Nanobody design against an archaeal KH domain-containing protein

Target, a KH domain-containing protein from Archaea: MAFFKDKTGVSPINCIGVNGSIIFVVESGSAKKAVGQNGEKVKAISSALKKDIKIVERGKTMEDTIEKFIYPIPFNSSKVVKGTLAILLKNPEDRKKLNGNGRKTLRQLRELVKMYHQNVRSVQLL

Starting nanobody, numbered sequentially along the chain: QVQLVETGGGLVQPGGSLRLSCTASGFISDFVPLTWYRQAPGKQRELVAVISSDLGLSNYTDSVRGRFTISRDNTKNMVYLQMNSLKPEDTAVYYCNVKNLDSWGQGTQVTVSS

A model of the two together, with the target as the first chain:
């Protein structure tokens, strides 16, 4: 938290660690400042921490945040049922784009949406 | 490994209906999504429909939305694809699958022709 602000000039709302990556959640409109010109601030943090760094702007709703996180993949709706976040993709074929890389994106999304629903334990794409 | 057997294909006129069935040789949890795919001659296998029984949710590719219905009967260990308003473009071999299983069954042929 304090290290990120010192390097970027942006105070993160949240810091989420997931499998060799760190997600910094910032207020809407702050991502450009945090990334820096040509991404130099994020690259510096990534090198210092030896982790992949993602900067995510907090949406007003869970769906706003999902939309930004999985961009450019469109979805029609989402629902939390029995501790599972279900995302109904506009095109179900896009499931393979999000299931790749050992499901890293889905694990990141699972932890990210806990800002809205702390009981989410898994993510399913439909 | 679970093996899946597809049945119910056949020859049907445009506008007709068929109900495909997928029978599993082993246990498939209610928590595992099930998928129907199809492959037309000379084309890549494409997703048709997916169902999550534990969530009560399903989804479809745009080309079949509103015409096809995927369902599951857990008491019989069966998954169905009800296909209505069939078109010549629906002609393909249809496959069911569980998770990202790399093993495919023989499928069932659906031919829509006048």
């Amino acid at each position: 938290m304090a290290f990120f602000k010192d390097k970027t000039g942006v105070s993160p709302i949240n810091c989420i660690g997931v499998n060799g990556s760190i997600i910094f959640v910032v207020e809407s409109g702050s991502a450009k400042k945090a990334v820096g010109q040509n991404g130099e601030k994020v690259k510096a943090i990534s090198s210092a921490l030896k982790k992949d760094i993602k900067i995510v702007e907090r949406g007003k709703t869970m769906e706003d945040t999902i939309e930004k996180f999985i961009y450019p993949i469109p979805f029609n709706s989402s629902k939390v049922v029995k501790g599972t976040l279900a995302i109904l993709l506009k095109n179900p074929e896009d499931r393979k784009k999000l299931n790749g890389n050992g499901r890293k994106t889905l694990r990141q999304l699972r932890e990210l949406v806990k800002m809205y629903h702390q009981n989410v334990r898994s993510v399913q794409l439909l | 490994q679970v093996q899946l057997v597809e049945t119910g294909g056949g020859l049907v006129q445009p506008g007709g209906s068929l109900r495909l069935s997928c029978t599993a040789s082993g246990f498939i949890s209610d928590f595992v999504p099930l998928t129907w795919y199809r492959q037309a001659p000379g084309k890549q296998r494409e997703l048709v429909a997916v169902i999550s029984s534990d969530l009560g949710l399903s989804n479809y590719t745009d080309s079949v939305r509103g015409r096809f219905t995927i369902s599951r009967d857990n008491t019989k260990n069966m998954v169905y694809l009800q296909m209505n308003s069939l078109k010549p473009e629906d002609t393909a071999v249809y496959y069911c699958n569980v998770k990202n299983l790399d093993s495919w069954g023989q499928g069932t042929q659906v031919t829509v022709s006048s």

Nothing here is measured: all structures and effects on binding are model predictions.

With L55I, L57I and K99E, predicted binding is much stronger. Lys99 in CDR3 has no stable contact, whereas Glu99 forms salt bridges with the target's Arg95 and Arg103 and a hydrogen bond with its Asn99, so an acid probably suits this basic patch. In CDR2, Ile55 keeps target Val81 but loses Thr84 and Gln124, while Ile57 adds Lys79 to its Leu126 contact. The three replacements share the credit, and this mutant becomes the parent.

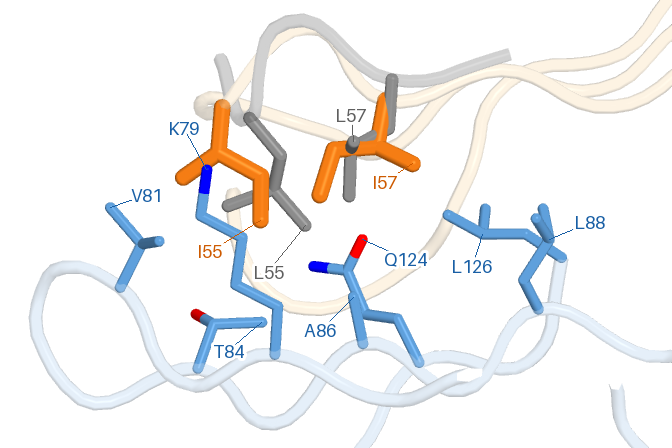
L55I and L57I near target Lys79, Val81 and Leu126, with old side chains gray, new ones orange and target residues blue. Dashes in these pictures mark polar contacts in a single prediction; only those that persist from model to model count as bonds in the text.

The mutant S52L, N59T, N100D is far less likely to bind, by the model, which cannot place it reliably. In the parent, CDR2's Ser52 lies against target Leu126, and Asn59 hydrogen-bonds to the backbone of target Leu89 and Leu126. Leucine may crowd the first site, and threonine may be too short for the second.

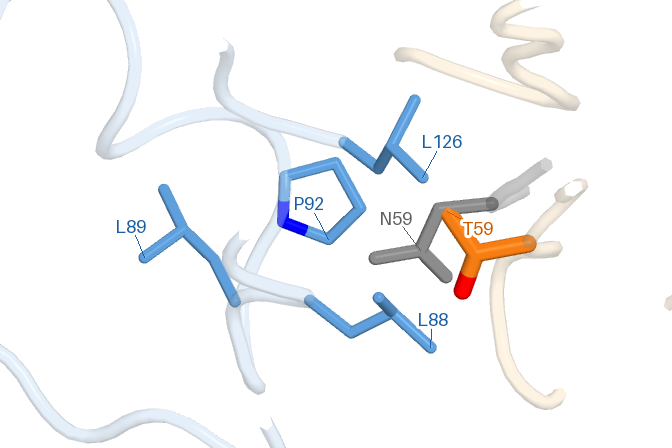
N59T with target Leu88, Leu89, Pro92 and Leu126.

Pairing S52V with N59L is predicted to be highly deleterious, with no dependable binding arrangement. Leucine resembles asparagine in size, but its side chain cannot hydrogen-bond to the target backbone. Valine also adds bulk beside target Leu126, so either replacement could be responsible.

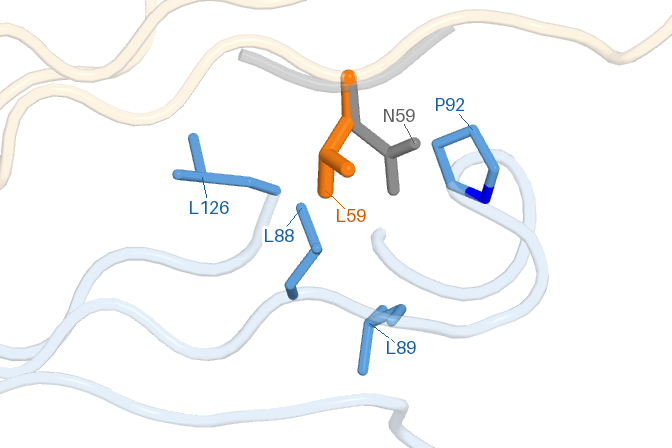
N59L laid onto the parent's pose, near target Leu89 and Leu126.

F31Y with S58R is predicted to be neutral, and the parent stays. Tyr31 in CDR1 rests on target Ser122 as phenylalanine does, and CDR2 position 58 only grazes target Leu88 either way. Neither the hydroxyl nor the charge finds a partner.

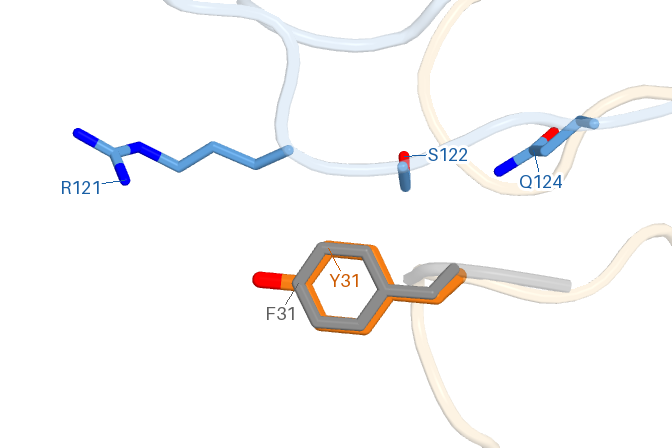
F31Y beside target Arg121, Ser122 and Gln124.

I57V and N100G leave predicted binding about the same and are not kept. Val57 retains target Lys79 and Leu126 and adds Ala86 and Leu88, so a smaller branched side chain appears to fit. Gly100 in CDR3 gives up only a marginal contact with target Arg103. Elsewhere, gains in and near CDR2 accompany losses in CDR1.

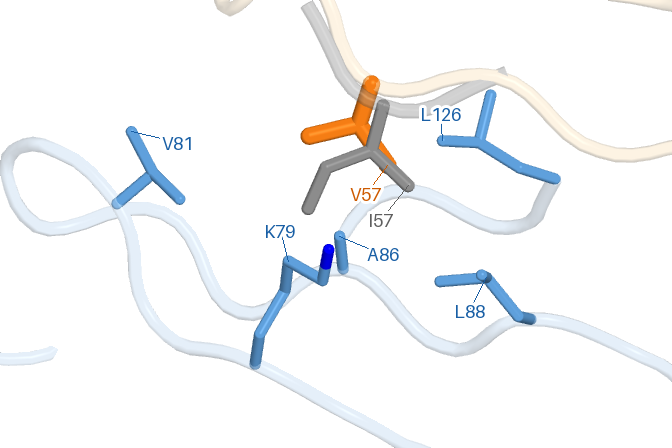
I57V among target Lys79, Ala86, Leu88 and Leu126.

The modelled interaction gets much weaker with S58M and E99L. Met58, like serine, hardly reaches target Leu88. Leu99 lies against target Arg95 but cannot make glutamate's salt bridges or hydrogen bond, which makes the lost acid the likelier cause.

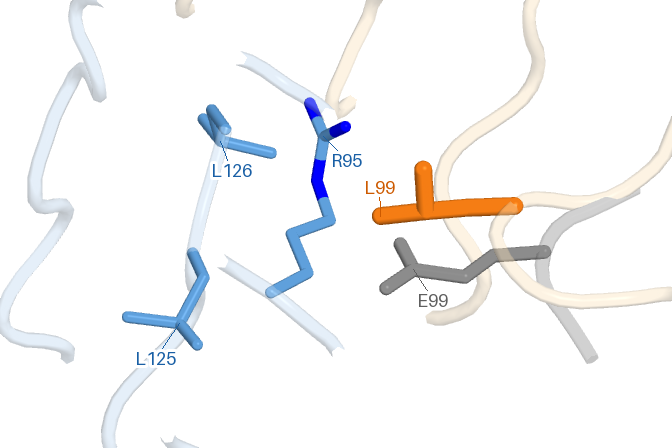
E99L near target Arg95, with the parent laid onto the mutant's pose.

S52Y, E99T and N100D together are predicted to be severely damaging, and the model settles on no convincing complex. Tyrosine puts a large ring where a small serine meets target Leu126, and threonine removes the charge facing target Arg95 and Arg103. The neighbouring Asp100 does not rescue the combination.

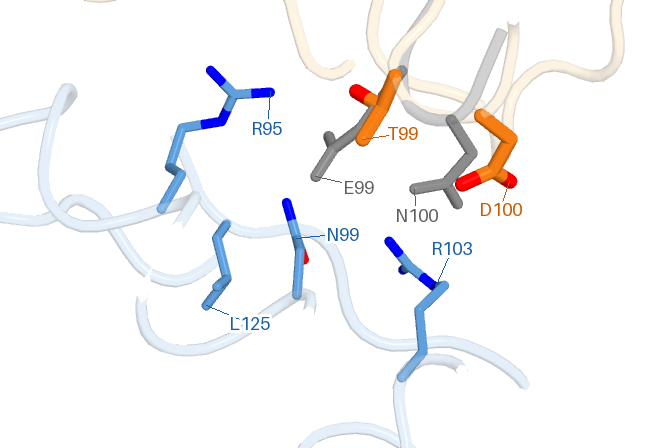
E99T and N100D laid onto the parent's pose, near target Arg95, Asn99 and Arg103.

Predicted binding is weaker with V50I and E99Y. Ile50 in CDR2 touches the same target residues as valine, Arg95 and Leu126. Tyr99 leans on Arg95 without the salt bridges or hydrogen bond, again suggesting that packing is a poor substitute for charge here.

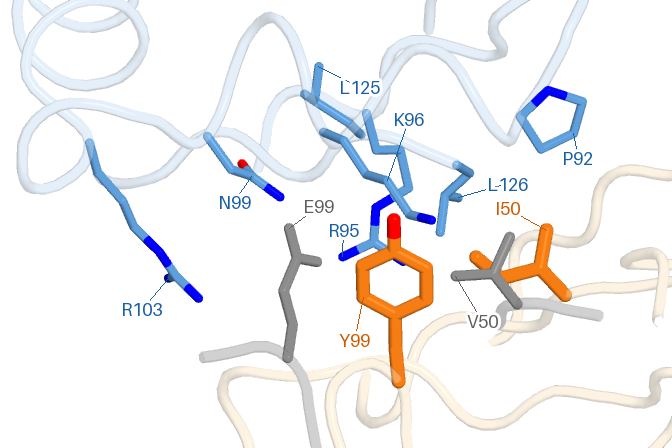
V50I and E99Y with target Arg95, Asn99, Arg103 and Leu126.

S52A with S53I is predicted to be beneficial, and this mutant becomes the parent. Ala52 stays on target Leu126, where a small nonpolar side chain plausibly fits well. Its CDR2 neighbour Ile53 loses serine's hydrogen bonds to target Gln124, but the binder's Asp54 now bonds to that residue. Binder Thr35 also gains a hydrogen bond to target Arg95, and Ile55 reaches target Thr84. The benefit may be partly indirect, and neither replacement is tested alone.

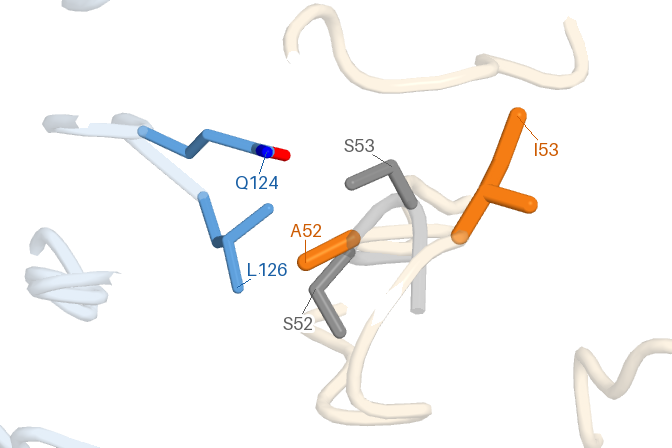
S52A and S53I beside target Gln124 and Leu126.

I51P and I53P make the modelled interaction weaker. Neither CDR2 isoleucine has much target contact to lose, but CDR1 gives up contacts with target Ser122 and Gln124. Proline restricts the backbone and lacks an amide hydrogen, so the pair may distort CDR2 and shift the adjacent loop.

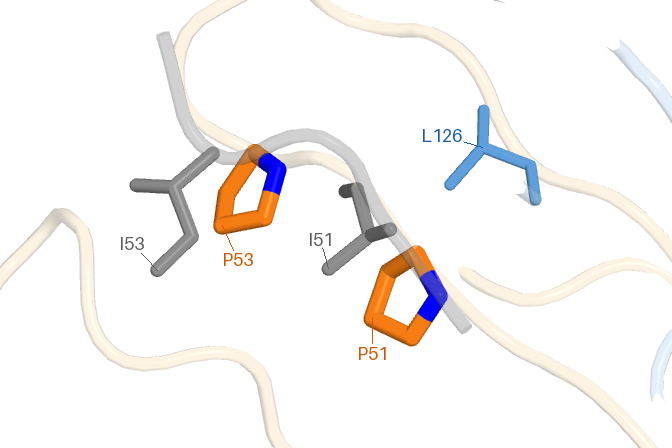
I51P and I53P with target Leu126.

A mutant carrying P33Y, I55F and I57Q is much less likely to bind, by the model. Tyr33 in CDR1 gains a hydrogen bond to the backbone of target Leu125 but leaves Gln124, and Phe55 trades target Val81 for Lys82. Gln57 keeps only Leu126, losing the target's Lys79, Ala86 and Leu88. A polar side chain seems ill suited to this largely hydrophobic strand surface, though both new rings may also contribute.

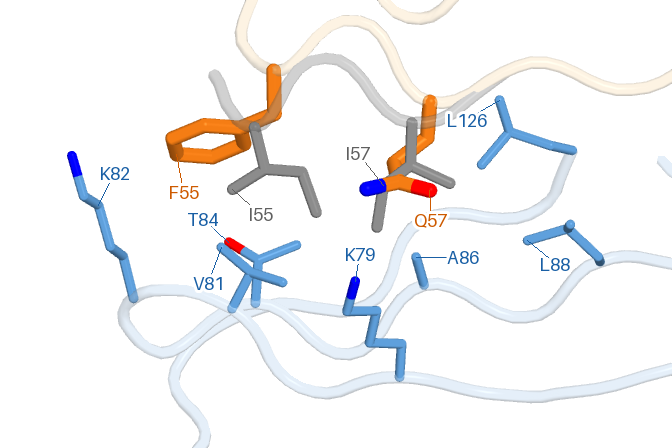
I57Q and I55F with target Val81, Lys82, Ala86, Leu88 and Leu126.

Combining I55L with N59S is predicted to be strongly deleterious and yields no trustworthy placement. Ile55 normally covers target Val81 and Thr84, but leucine does so too in the starting nanobody. Suspicion therefore falls on Ser59, probably too short for asparagine's hydrogen bonds to the backbone of target Leu89 and Leu126.

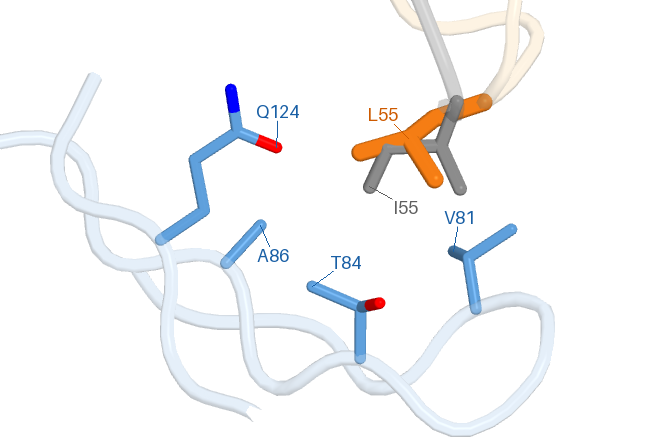
I55L near target Val81, Thr84, Ala86 and Gln124.

For D54S, S58F and N100Y, predicted binding is weaker. Asp54 in CDR2 hydrogen-bonds to target Thr84 and Gln124, whereas serine merely brushes Lys82. Phe58 and Tyr100 establish no firm contact, so the lost hydrogen bonds are the simplest explanation.

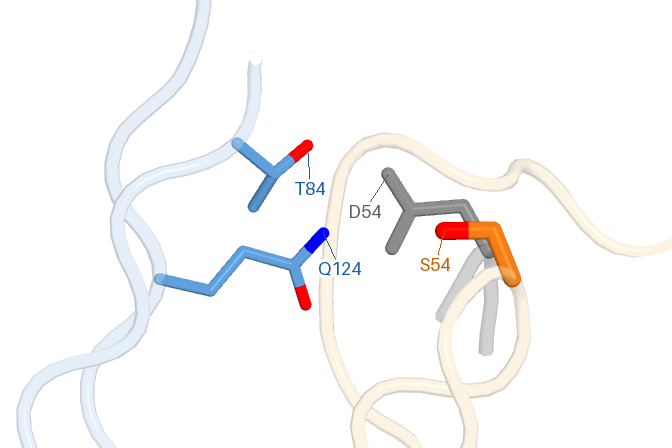
D54S with target Thr84 and Gln124.

F31L, I57V and N100D are predicted to be tolerated, without displacing the parent. Leu31 exchanges packing on target Arg121 and Ser122 for a backbone hydrogen bond to Gln124, and Val57 keeps isoleucine's partners. Asp100 gains a salt bridge with target Arg103, while Asp54 loses its bond to Gln124. These changes may offset one another.

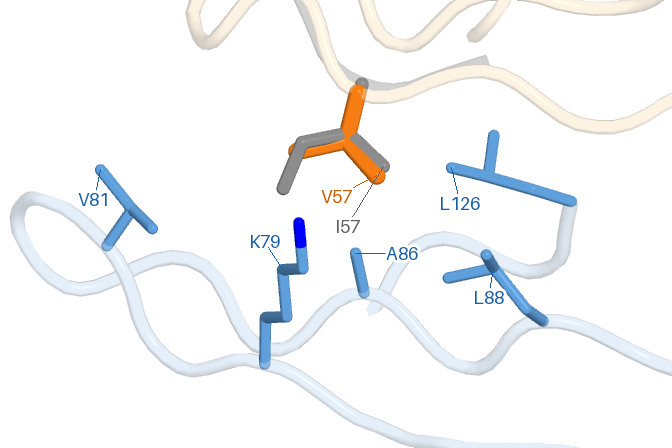
I57V against target Lys79, Ala86, Leu88 and Leu126.

With F31Q, V32S and V50Q, the modelled interaction gets far weaker. In CDR1, Gln31 loses the ring's packing on target Arg121 and Ser122, although Ser32 gains a hydrogen bond to Arg103. Gln50 still meets target Leu126, but sets a polar amide against a hydrophobic side chain. Binder Thr35 and Asp54 also lose hydrogen bonds, and no single replacement can be blamed.

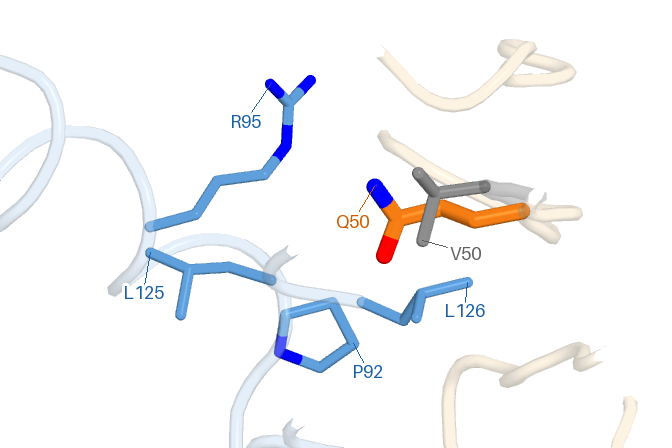
V50Q near target Pro92, Arg95, Leu125 and Leu126.

D30L plus N100D is predicted to be neutral, leaving the parent in place. CDR1 position 30 bonds to target Gln124 through the backbone, which leucine preserves. Asp100 only skims target Arg103 this time, so its salt bridge appears unreliable.

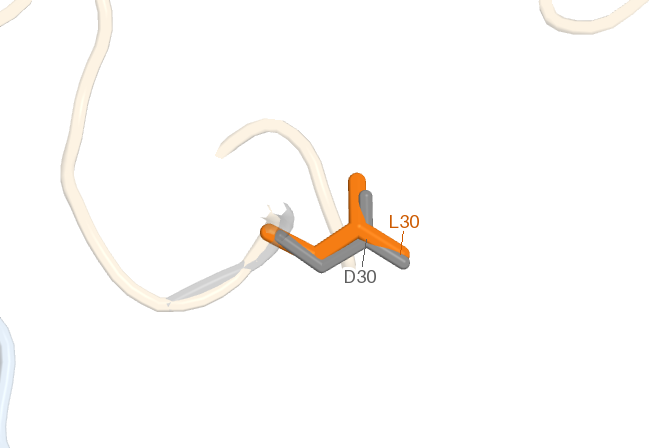
D30L, with no target residue close enough to draw.

I55P and E99S are predicted to be very damaging. Pro55 keeps target Val81 but loses Thr84, and the adjacent Asp54 loses its hydrogen bonds, perhaps because the loop is constrained. Ser99 hydrogen-bonds to target Arg95 but offers no salt bridge, so both CDR2 and CDR3 give up interactions.

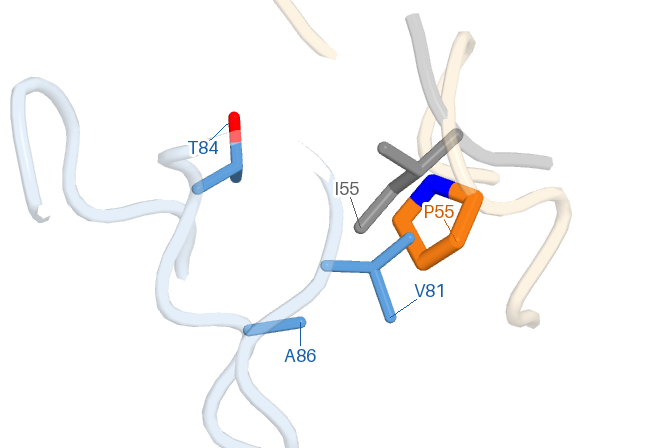
I55P beside target Val81, Thr84 and Ala86.

The best design carries S52A, S53I, L55I, L57I and K99E. Its predicted binding is much stronger than the starting nanobody's, with moderate confidence in the modelled interface.

Final sequence: QVQLVETGGGLVQPGGSLRLSCTASGFISDFVPLTWYRQAPGKQRELVAVIAIDIGISNYTDSVRGRFTISRDNTKNMVYLQMNSLKPEDTAVYYCNVENLDSWGQGTQVTVSS

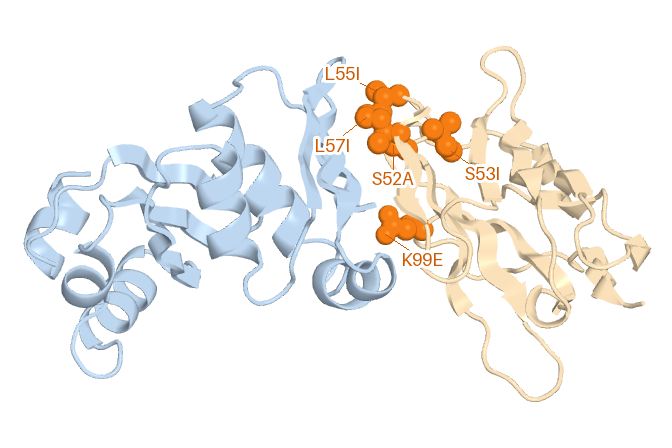
The final complex, with the target pale blue, the binder pale orange and side chains that differ from the start as orange spheres.

The predictions favor a binder that covers the target's strands with compact hydrophobic side chains, chiefly from CDR2. Binder Pro33, Val50, Ala52 and Ile57 gather around target Leu126. Position 57, where valine also serves, extends over Ala86 and Leu88, and Ile55 covers Val81 and Thr84. Binder Phe31 rests on target Arg121 and Ser122, and framework Leu47 on Pro92 and Glu93.

The favored polar partners are binder Asn59 for the backbone of target Leu89 and Leu126, Asp54 for Thr84 and Gln124, and Glu99 for the helical Arg95 and nearby Arg103. Every mutant that replaces one of these is predicted to bind more weakly, though always alongside other replacements.

With the same caveat, the predictions argue against anything larger than serine at binder position 52, glutamine at 50 or 57, and prolines within CDR2. Binder positions 30, 58 and 100 accept some variation with no predicted gain.